Bacterial dihydrofolate reductase: substitutions in a 79-residue minibinder

The target is bacterial dihydrofolate reductase.

Target sequence: MTITLIAAAAENNALGKDNKMVWHLPDDFKHFKKLTTGHAIIMGRKTLESMNGPLPKRTNIVITRQKDYTYDGCTIVHSLDEALAVCNNDDEVFIIGGGEIYKQAIDKADKIELTRVHTTTDADAYFPEIDTIKWQLTKEEYHSKDEKHKLDFTFQTWIKNN

Starting design of the binder: MTDEDELISLFEEAKKSGNLHFLAILPPAKPGATMRSLYEALSPEKRARLLEIWREFRAEGYEGEALQEAIAKRYFAEQ

Co-folded model of the target and the binder:
């Protein structure tokens, strides 16, 4: 089972502020959908709610400390280890945020699919720093701004070193 | 069926297909929320502006996913 973090982060690792993304990149939304469709996605409660509920064609696994929390179409768990344990037959599982979940998961992960958004912004949630001793950048694809995109961004694949 | 009902139906279509770009217009969903309840939680000013944008692109012949993307592009450009 491959454990993959998937995120969009600014140059200073900013993810968002007040449970909102600070940019809108339609091609990043398409990239996310393409990579995650057919797989389990693991997220915190606030991320689920910011997406307006579970995503179709994916197994939606939600981590919360709230004992009585339920959400139709979601599997509710109370730790990252519990989330990973319920993904018993998946070949690749995706951790989709937020910042606290990425921080807990990065040392357990095998791969990072990072959209590097070429800006710097203020935030209250951050992606953890990628230690280049532990992680190797193996693929990147640069996208310049255009009619639909106000910012340049790069899709990056990072693989954990042995 | 009102224009507003058709706009809400467009959000329901986006939910079924998982169009996160268009859905990002709506506020965060608590358990039990519907596309209608999320739309109605937007400020009157945002609802009025969305309806104006929807009418403009509908008049230009946009439908379905193309309509969702046209509205989202205009809306977020104005934010």
């Amino acid at each position: 089972m491959t454990i993959t973090l998937i995120a969009a982060a600014a140059e200073n690792n900013a993810l968002g502020k007040d449970n909102k993304m600070v940019w809108h990149l339609p091609d990043d939304f398409k990239h996310f959908k393409k990579l995650t469709t057919g797989h389990a996605i693991i997220m915190g409660r606030k991320t689920l709610e910011s997406m307006n509920g579970p995503l179709p064609k994916r197994t939606n696994i939600v981590i919360t400390r709230q004992k009585d929390y339920t959400y139709d179409g979601c599997t509710i768990v109370h730790s990252l280890d519990e989330a990973l344990a319920v993904c018993n037959n998946d070949d690749e599982v995706f951790i989709i945020g937020g910042g606290e979940i990425y921080k807990q998961a990065i040392d357990k992960a095998d791969k990072i699919e990072l959209t590097r958004v070429h800006t710097t912004t203020d935030a209250d949630a951050y992606f953890p720093e990628i230690d280049t001793i532990k992680w190797q950048l193996t693929k990147e694809e640069y996208h310049s701004k255009d009619e639909k995109h106000k910012l340049d961004f790069t899709f990056q694949t990072w693989i954990k070193n042995n | 069926m009102t224009d507003e009902d058709e706009l809400i139906s467009l959000f329901e279509e986006a939910k079924k297909s998982g169009n996160l770009h268009f859905l990002a217009i709506l506020p965060p969903a608590k358990p039990g929320a519907t596309m209608r309840s999320l739309y109605e939680a937007l400020s009157p000013e945002k609802r009025a502006r969305l309806l104006e944008i929807w009418r403009e692109f509908r008049a230009e012949g946009y439908e379905g996913e193309a309509l969702q993307e046209a509205i989202a592009k205009r809306y977020f450009a104005e934010q």

Every structure and every binding effect described here was computed; nothing was measured, and whether any of these designs really binds is unknown.

The first variant carried Ala29→Leu. Ala29 sits in the binder's loop between helices 2 and 3. In the starting design it shared a backbone-to-backbone hydrogen bond with the target's Glu49, and its small side chain lay against the target's Asn52. Predicted binding was much weaker with leucine, and the starting design remained the current lead. The model no longer gave a placement of the binder that could be trusted, so there are no new contacts to read. A likely reason is size: leucine is much bulkier than alanine, and the loop runs close to the target here.

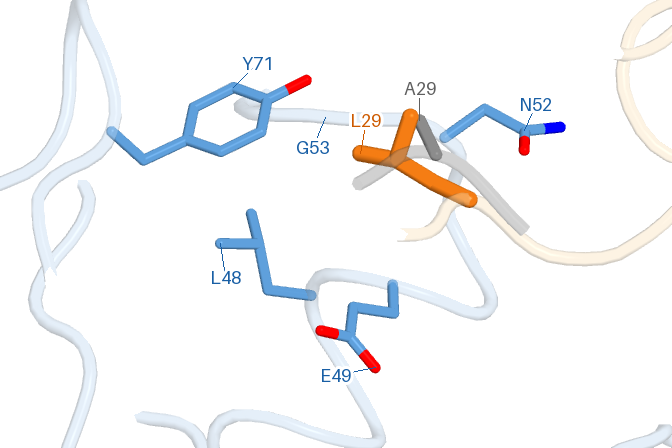
Close-up of the binder's Ala29→Leu, with the old side chain in gray, the new one in orange and the target's Leu48, Glu49, Asn52, Gly53 and Tyr71 in blue. Throughout, dashed lines are the polar contacts of just the one model drawn; only those that persist from model to model count as bonds in the text.

The next variant combined two substitutions, Pro27→Thr and Ala77→Lys. Pro27, in the same loop, made a hydrogen bond through its backbone to the target's Asn52. Ala77, near the binder's C-terminus in helix 5, made one through its backbone to the target's Lys150. The pair was strongly disfavored by the calculation and was not carried forward. Again no reliable placement came out. Lysine at 77 would bring a positive charge toward the target's Lys150, which may have contributed, but the two substitutions were not tested apart and neither can be blamed alone.

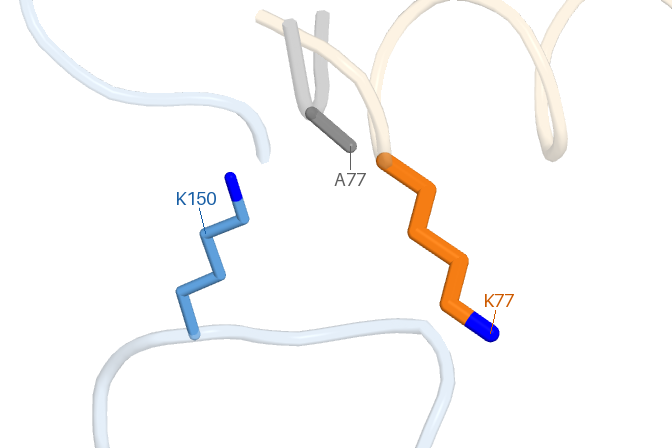
Close-up of the binder's Ala77→Lys, with the target's Lys150.

Position 29 came up again with Ala29→Ser, a far smaller change than leucine. The alanine being replaced still had its backbone hydrogen bond to the target's Glu49 and its contact with Asn52. Predicted binding was weaker, though not drastically so, and the current lead stayed as it was. This time the placement held. Serine kept both of alanine's contacts and added a hydrogen bond to the target's Tyr71. On contacts alone it should have done at least as well, so they do not explain the result.

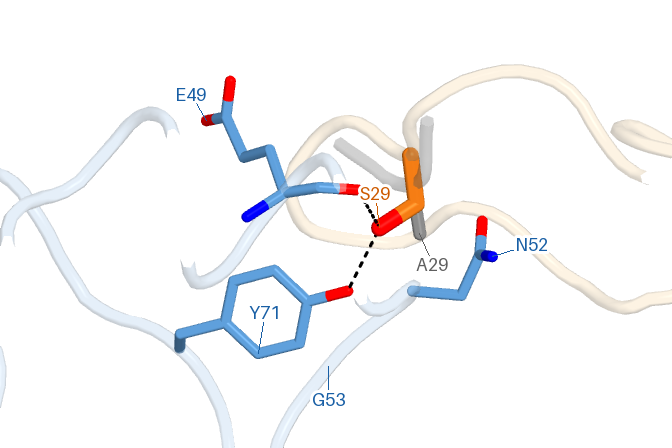
Close-up of the binder's Ala29→Ser, with the target's Glu49, Asn52, Gly53 and Tyr71.

Another double variant joined Leu26→Lys and Pro31→Ala. Leu26, in the loop after helix 2, made only slight contact with the target's Asn52. Pro31, further along that loop, lay against two target tyrosines, Tyr69 and Tyr71. The calculation disfavored the combination by a wide margin, and the starting design was kept. No dependable placement was found. Alanine offers less nonpolar surface to the two tyrosines than proline does, which could be part of the cause, but the lysine at 26 changed at the same time and the effects cannot be separated.

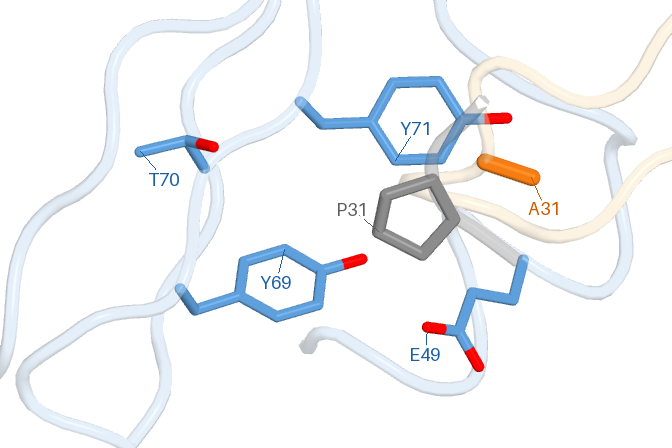
Close-up of the binder's Pro31→Ala, laid onto the earlier design's pose, with the target's Glu49, Tyr69, Thr70 and Tyr71.

Lys30→Val was tried by itself. Lys30, also in the loop between helices 2 and 3, had a mixed setting: it formed a salt bridge with the target's Glu49 but also sat near the target's Arg45, which carries the same charge. With valine, predicted binding was much weaker, and the variant was set aside. The model gave no trustworthy placement. Valine is uncharged, so it gives up the attraction to Glu49 and the repulsion from Arg45 together; the loss of the salt bridge is therefore only a tentative explanation.

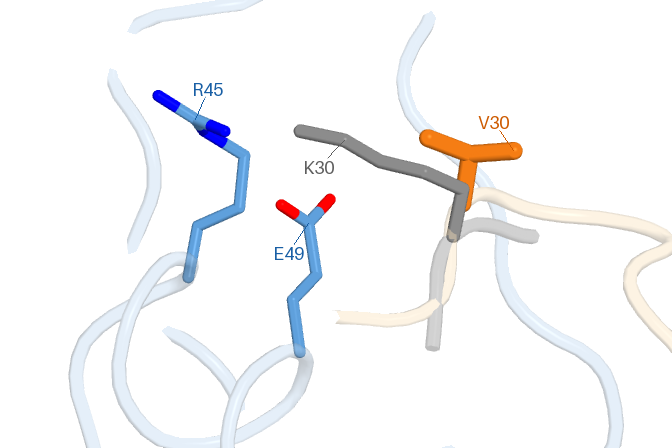
Close-up of the binder's Lys30→Val, with the target's Arg45 and Glu49.

The following variant paired Lys15→Ala with Leu23→Phe. Lys15, in helix 1, used its side chain to hydrogen-bond to the target's backbone at Asn52 and Pro54. Leu23, in helix 2, grazed Asn52. Together the substitutions were heavily disfavored, and the current lead did not change. The predicted placement was unreliable. Alanine's side chain cannot form the hydrogen bonds that lysine made, a plausible cause of the loss, although the phenylalanine at 23 may have played a part too.

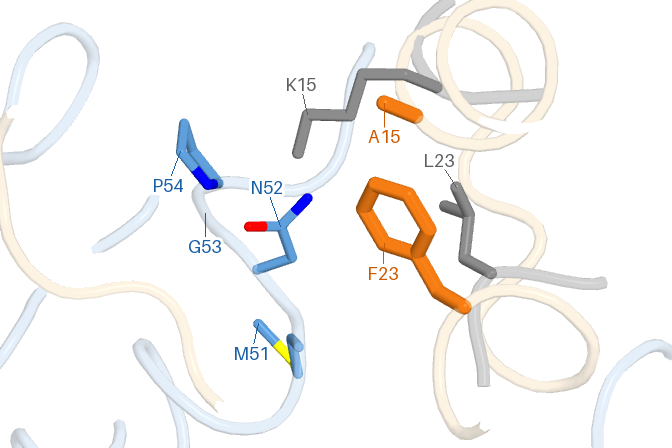
Close-up of the binder's Lys15→Ala and Leu23→Phe, with the target's Met51, Asn52, Gly53 and Pro54.

Ala29→Phe put a large aromatic ring at the position already tried with leucine and serine. As before, the alanine it replaced paired its backbone with the target's Glu49 and rested on Asn52. Predicted binding fell sharply, and alanine was retained. No placement could be relied on, so the fate of those contacts is unknown. Bulk is again the likely problem, as it was for leucine.

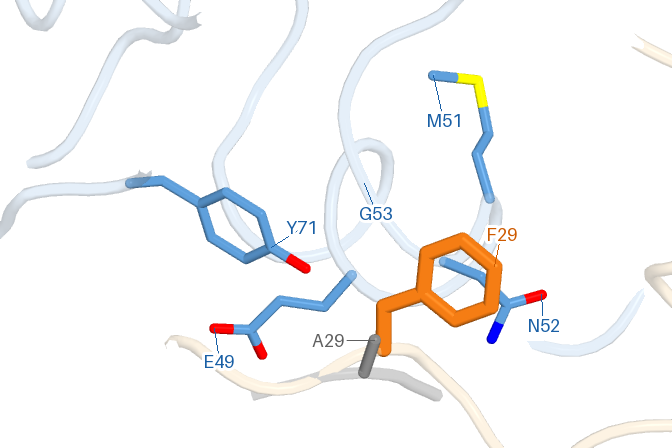
Close-up of the binder's Ala29→Phe, laid onto the earlier design's pose, with the target's Glu49, Met51, Asn52, Gly53 and Tyr71.

Lys73→Gln changed a residue in helix 5 that made only slight contact with the target's Glu147. The calculation favored this substitution strongly, and the variant became the current lead. Gln73 now lay against the target's Lys148. Replacing lysine with a neutral side chain removes a positive charge from the neighborhood of the target's own lysine, which probably eases repulsion there. One modest contact hardly accounts for so large a gain, however.

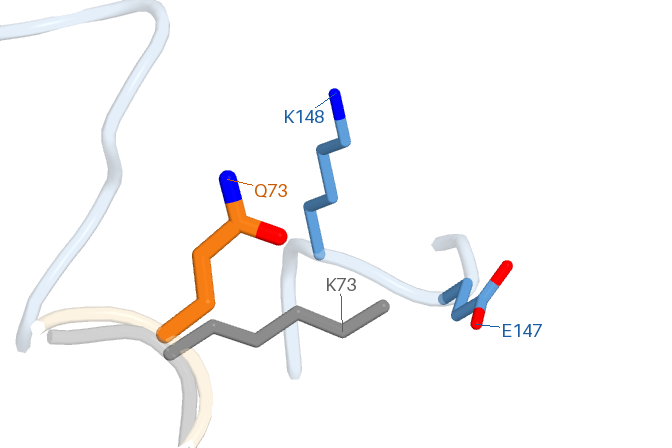
Close-up of the binder's Lys73→Gln, with the target's Glu147 and Lys148.

Built on that lead, the next variant carried Lys15→Phe. The lysine's side chain was now hydrogen-bonded to the target's backbone at Asn52, Gly53 and Pro54, and it also lay against Gly53. With phenylalanine, predicted binding was much weaker, and Lys15 was kept. The ring still rested on Gly53, but all the hydrogen bonds were gone. Phenylalanine has no side-chain group able to make them, and that is the likely reason for the drop.

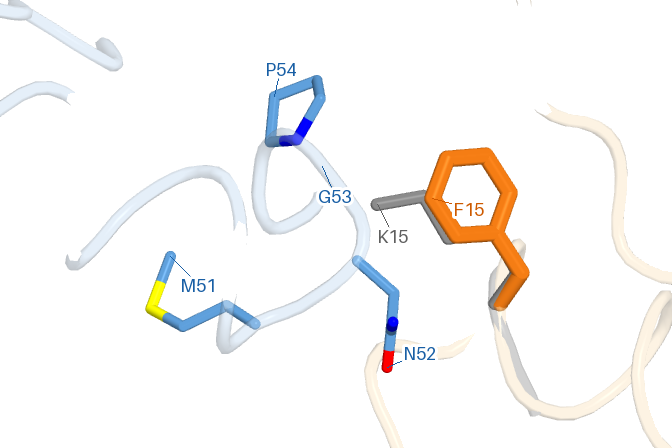
Close-up of the binder's Lys15→Phe, with the target's Met51, Asn52, Gly53 and Pro54.

His21→Tyr lies in helix 2. The histidine packed against the target's Pro26 and Phe29. Predicted binding was stronger with tyrosine, and the variant was carried forward as the current lead. Tyr21 kept both contacts and reached the target's His24 as well. Its larger aromatic side chain probably covers more of this largely nonpolar patch.

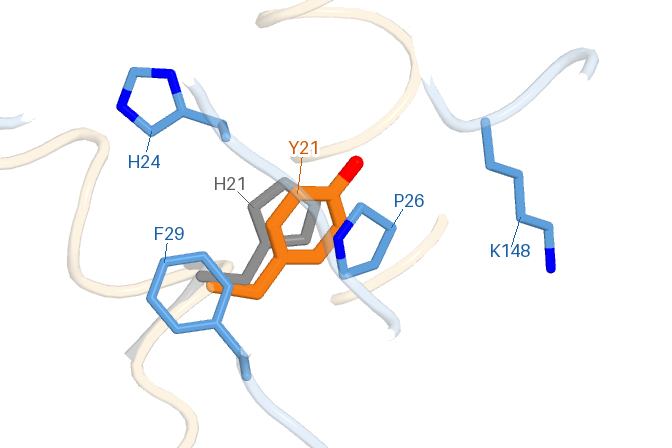
Close-up of the binder's His21→Tyr, with the target's His24, Pro26, Phe29 and Lys148.

Two substitutions came together in the next variant: Ala29→Val and Ala77→Gln. Ala29 had the contacts already described, and Ala77 now made only slight contact with the target's Lys150. The pair was disfavored, and both alanines stayed. Yet the contacts looked richer. Val29 kept the backbone hydrogen bond to Glu49 and packed against Glu49, Asn52 and Tyr71, while Gln77 hydrogen-bonded through its side chain to the backbone of Glu147 and through its own backbone to Lys150. Elsewhere, the binder's Leu38 lost its packing on Asn52. That small loss does not clearly explain the result, and the variant cannot show which substitution did the harm.

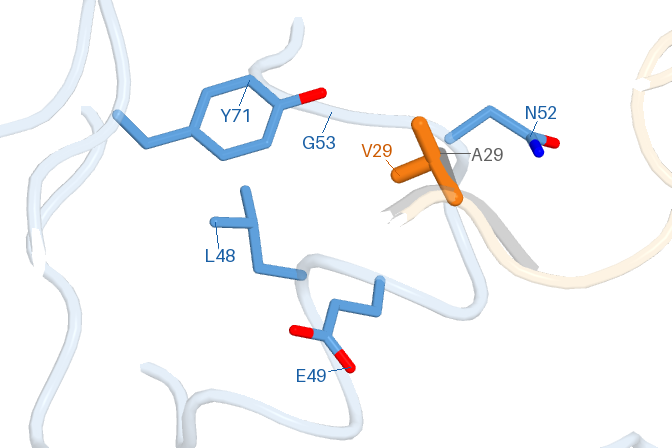
Close-up of the binder's Ala29→Val, with the target's Leu48, Glu49, Asn52, Gly53 and Tyr71.

Phe76→Leu was made in helix 5, where the phenylalanine packed on the target's His24 and its backbone hydrogen-bonded to Lys150. Predicted binding was weaker, so Phe76 remained. Leucine still packed on His24, but the backbone hydrogen bond to Lys150 was absent. Leucine also lacks an aromatic ring to set against the histidine, which may have added to the loss.

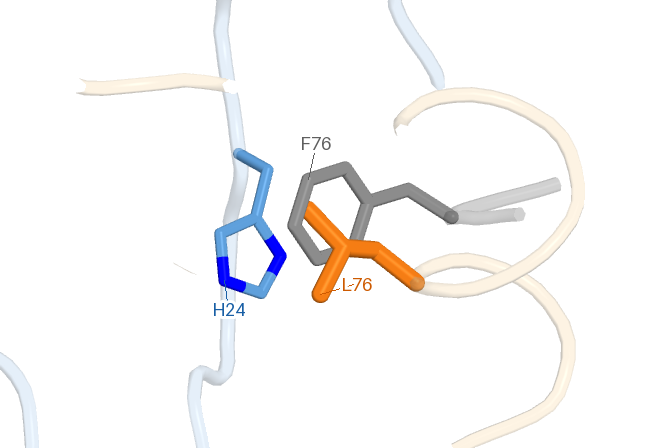
Close-up of the binder's Phe76→Leu, with the target's His24.

The same phenylalanine was replaced again, this time alongside a second change: Leu20→Trp with Phe76→Asn. Leu20, in helix 2, sat among the target's Phe29, Phe32, Met51 and Leu55; Phe76 had the contacts just given. The combination was strongly disfavored, and the current lead held. Trp20 touched the same four residues as leucine had, whereas Asn76 barely met His24 and its backbone bond to Lys150 was gone. The binder's Tyr21 gained contacts with the target's Met21 and Leu25, but Lys15 lost its hydrogen bonds to the backbone of Asn52 and Pro54, and Pro27 lost its own to Asn52. Small, polar asparagine is a poor substitute for an aromatic ring, but with both positions changed, the share owed to each is unknown.

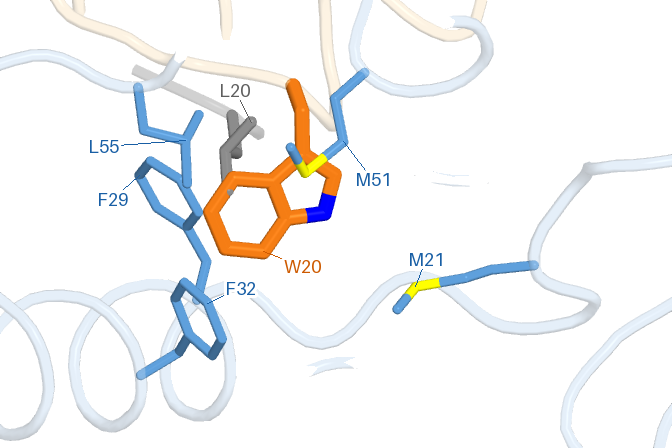
Close-up of the binder's Leu20→Trp, with the target's Met21, Phe29, Phe32, Met51 and Leu55.

Pro28→Leu returned to the loop after helix 2. The proline made light contact with the target's Asn19, Glu49, Ser50 and Asn52. Leucine gave weaker predicted binding, and the proline was kept. Leu28 in fact packed more fully, on Asn19, Lys20, Glu49 and Ser50, while Lys15 lost its hydrogen bond to the backbone of Pro54. That lost bond may be part of the cost; the extra packing evidently did not make up for it.

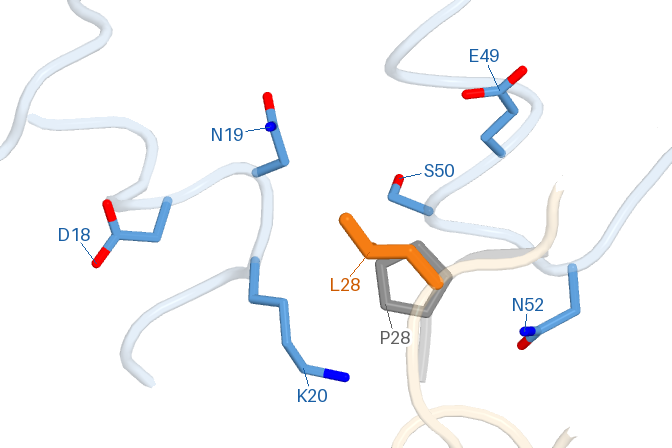
Close-up of the binder's Pro28→Leu, with the target's Asp18, Asn19, Lys20, Glu49, Ser50 and Asn52.

Lys30→Pro and Met35→Gln were tried together. Lys30 still had its salt bridge to the target's Glu49 and its uneasy nearness to Arg45, while Met35, in helix 3, only brushed Asn52. Predicted binding was stronger, and the variant became the current lead. Pro30 made just slight contact with Glu49 and Tyr71, but Gln35 formed a hydrogen bond to Asn52, which its polar side chain allows and methionine's does not. The binder's Leu23 now packed on Asn52, and the backbone of Ala29 bonded to Tyr71. Against this, Pro27 lost its backbone hydrogen bond to Asn52, Leu38 lost its packing there, and Lys46 came near the like-charged Lys20. The new hydrogen bond is a reasonable source of the gain, but the pair was not split.

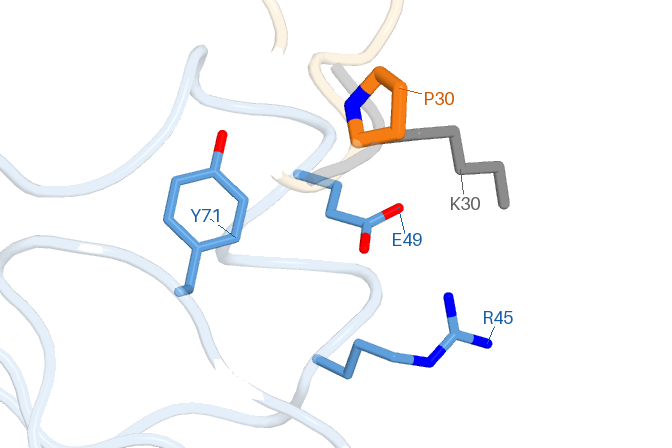
Close-up of the binder's Lys30→Pro, with the target's Arg45, Glu49 and Tyr71.

That variant is the best design overall, with predicted binding much stronger than the starting design's. It carries four substitutions: His21→Tyr, Lys30→Pro, Met35→Gln and Lys73→Gln.

Final design: MTDEDELISLFEEAKKSGNLYFLAILPPAPPGATQRSLYEALSPEKRARLLEIWREFRAEGYEGEALQEAIAQRYFAEQ

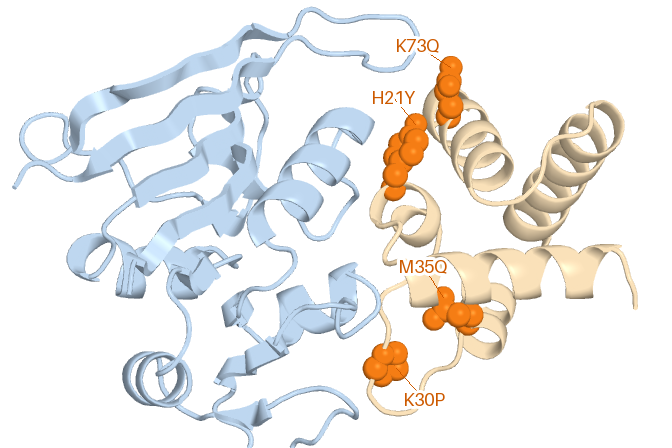
The whole final complex, with the target in pale blue, the binder in pale orange and the side chains that differ from the start as orange spheres.

Taken together, the predictions favor a binder that places nonpolar and aromatic side chains over the target's helical patch. Leucine at 20 sits among Phe29, Phe32, Met51 and Leu55, and tyrosine at 21 covers His24, Pro26 and Phe29. Phenylalanine at 76 suits His24 better than leucine does; asparagine there also did badly, though alongside another change.

Around the target's Asn52 to Pro54, the predictions favor side chains that can hydrogen-bond. Lysine at 15 reaches the backbone, and both replacements lacking that ability fared much worse, one of them in a pair. Glutamine at 35 probably helps by bonding to Asn52. At 29, alanine is the safest choice: leucine and phenylalanine were much worse, serine was worse despite an added hydrogen bond, and valine was worse in a pair. Proline at 28 was better than leucine, and proline at 31 packs well on Tyr69 and Tyr71, though its replacement was only tested in company.

Near the target's Lys148 and Lys150, a neutral side chain is the better choice, as glutamine at 73 showed; adding lysine at 77 coincided with a large loss. Position 30 is less settled, since valine alone did badly while proline did well beside Gln35. Above all, extra contacts are no guarantee of stronger predicted binding: several substitutions gained them and still lost ground.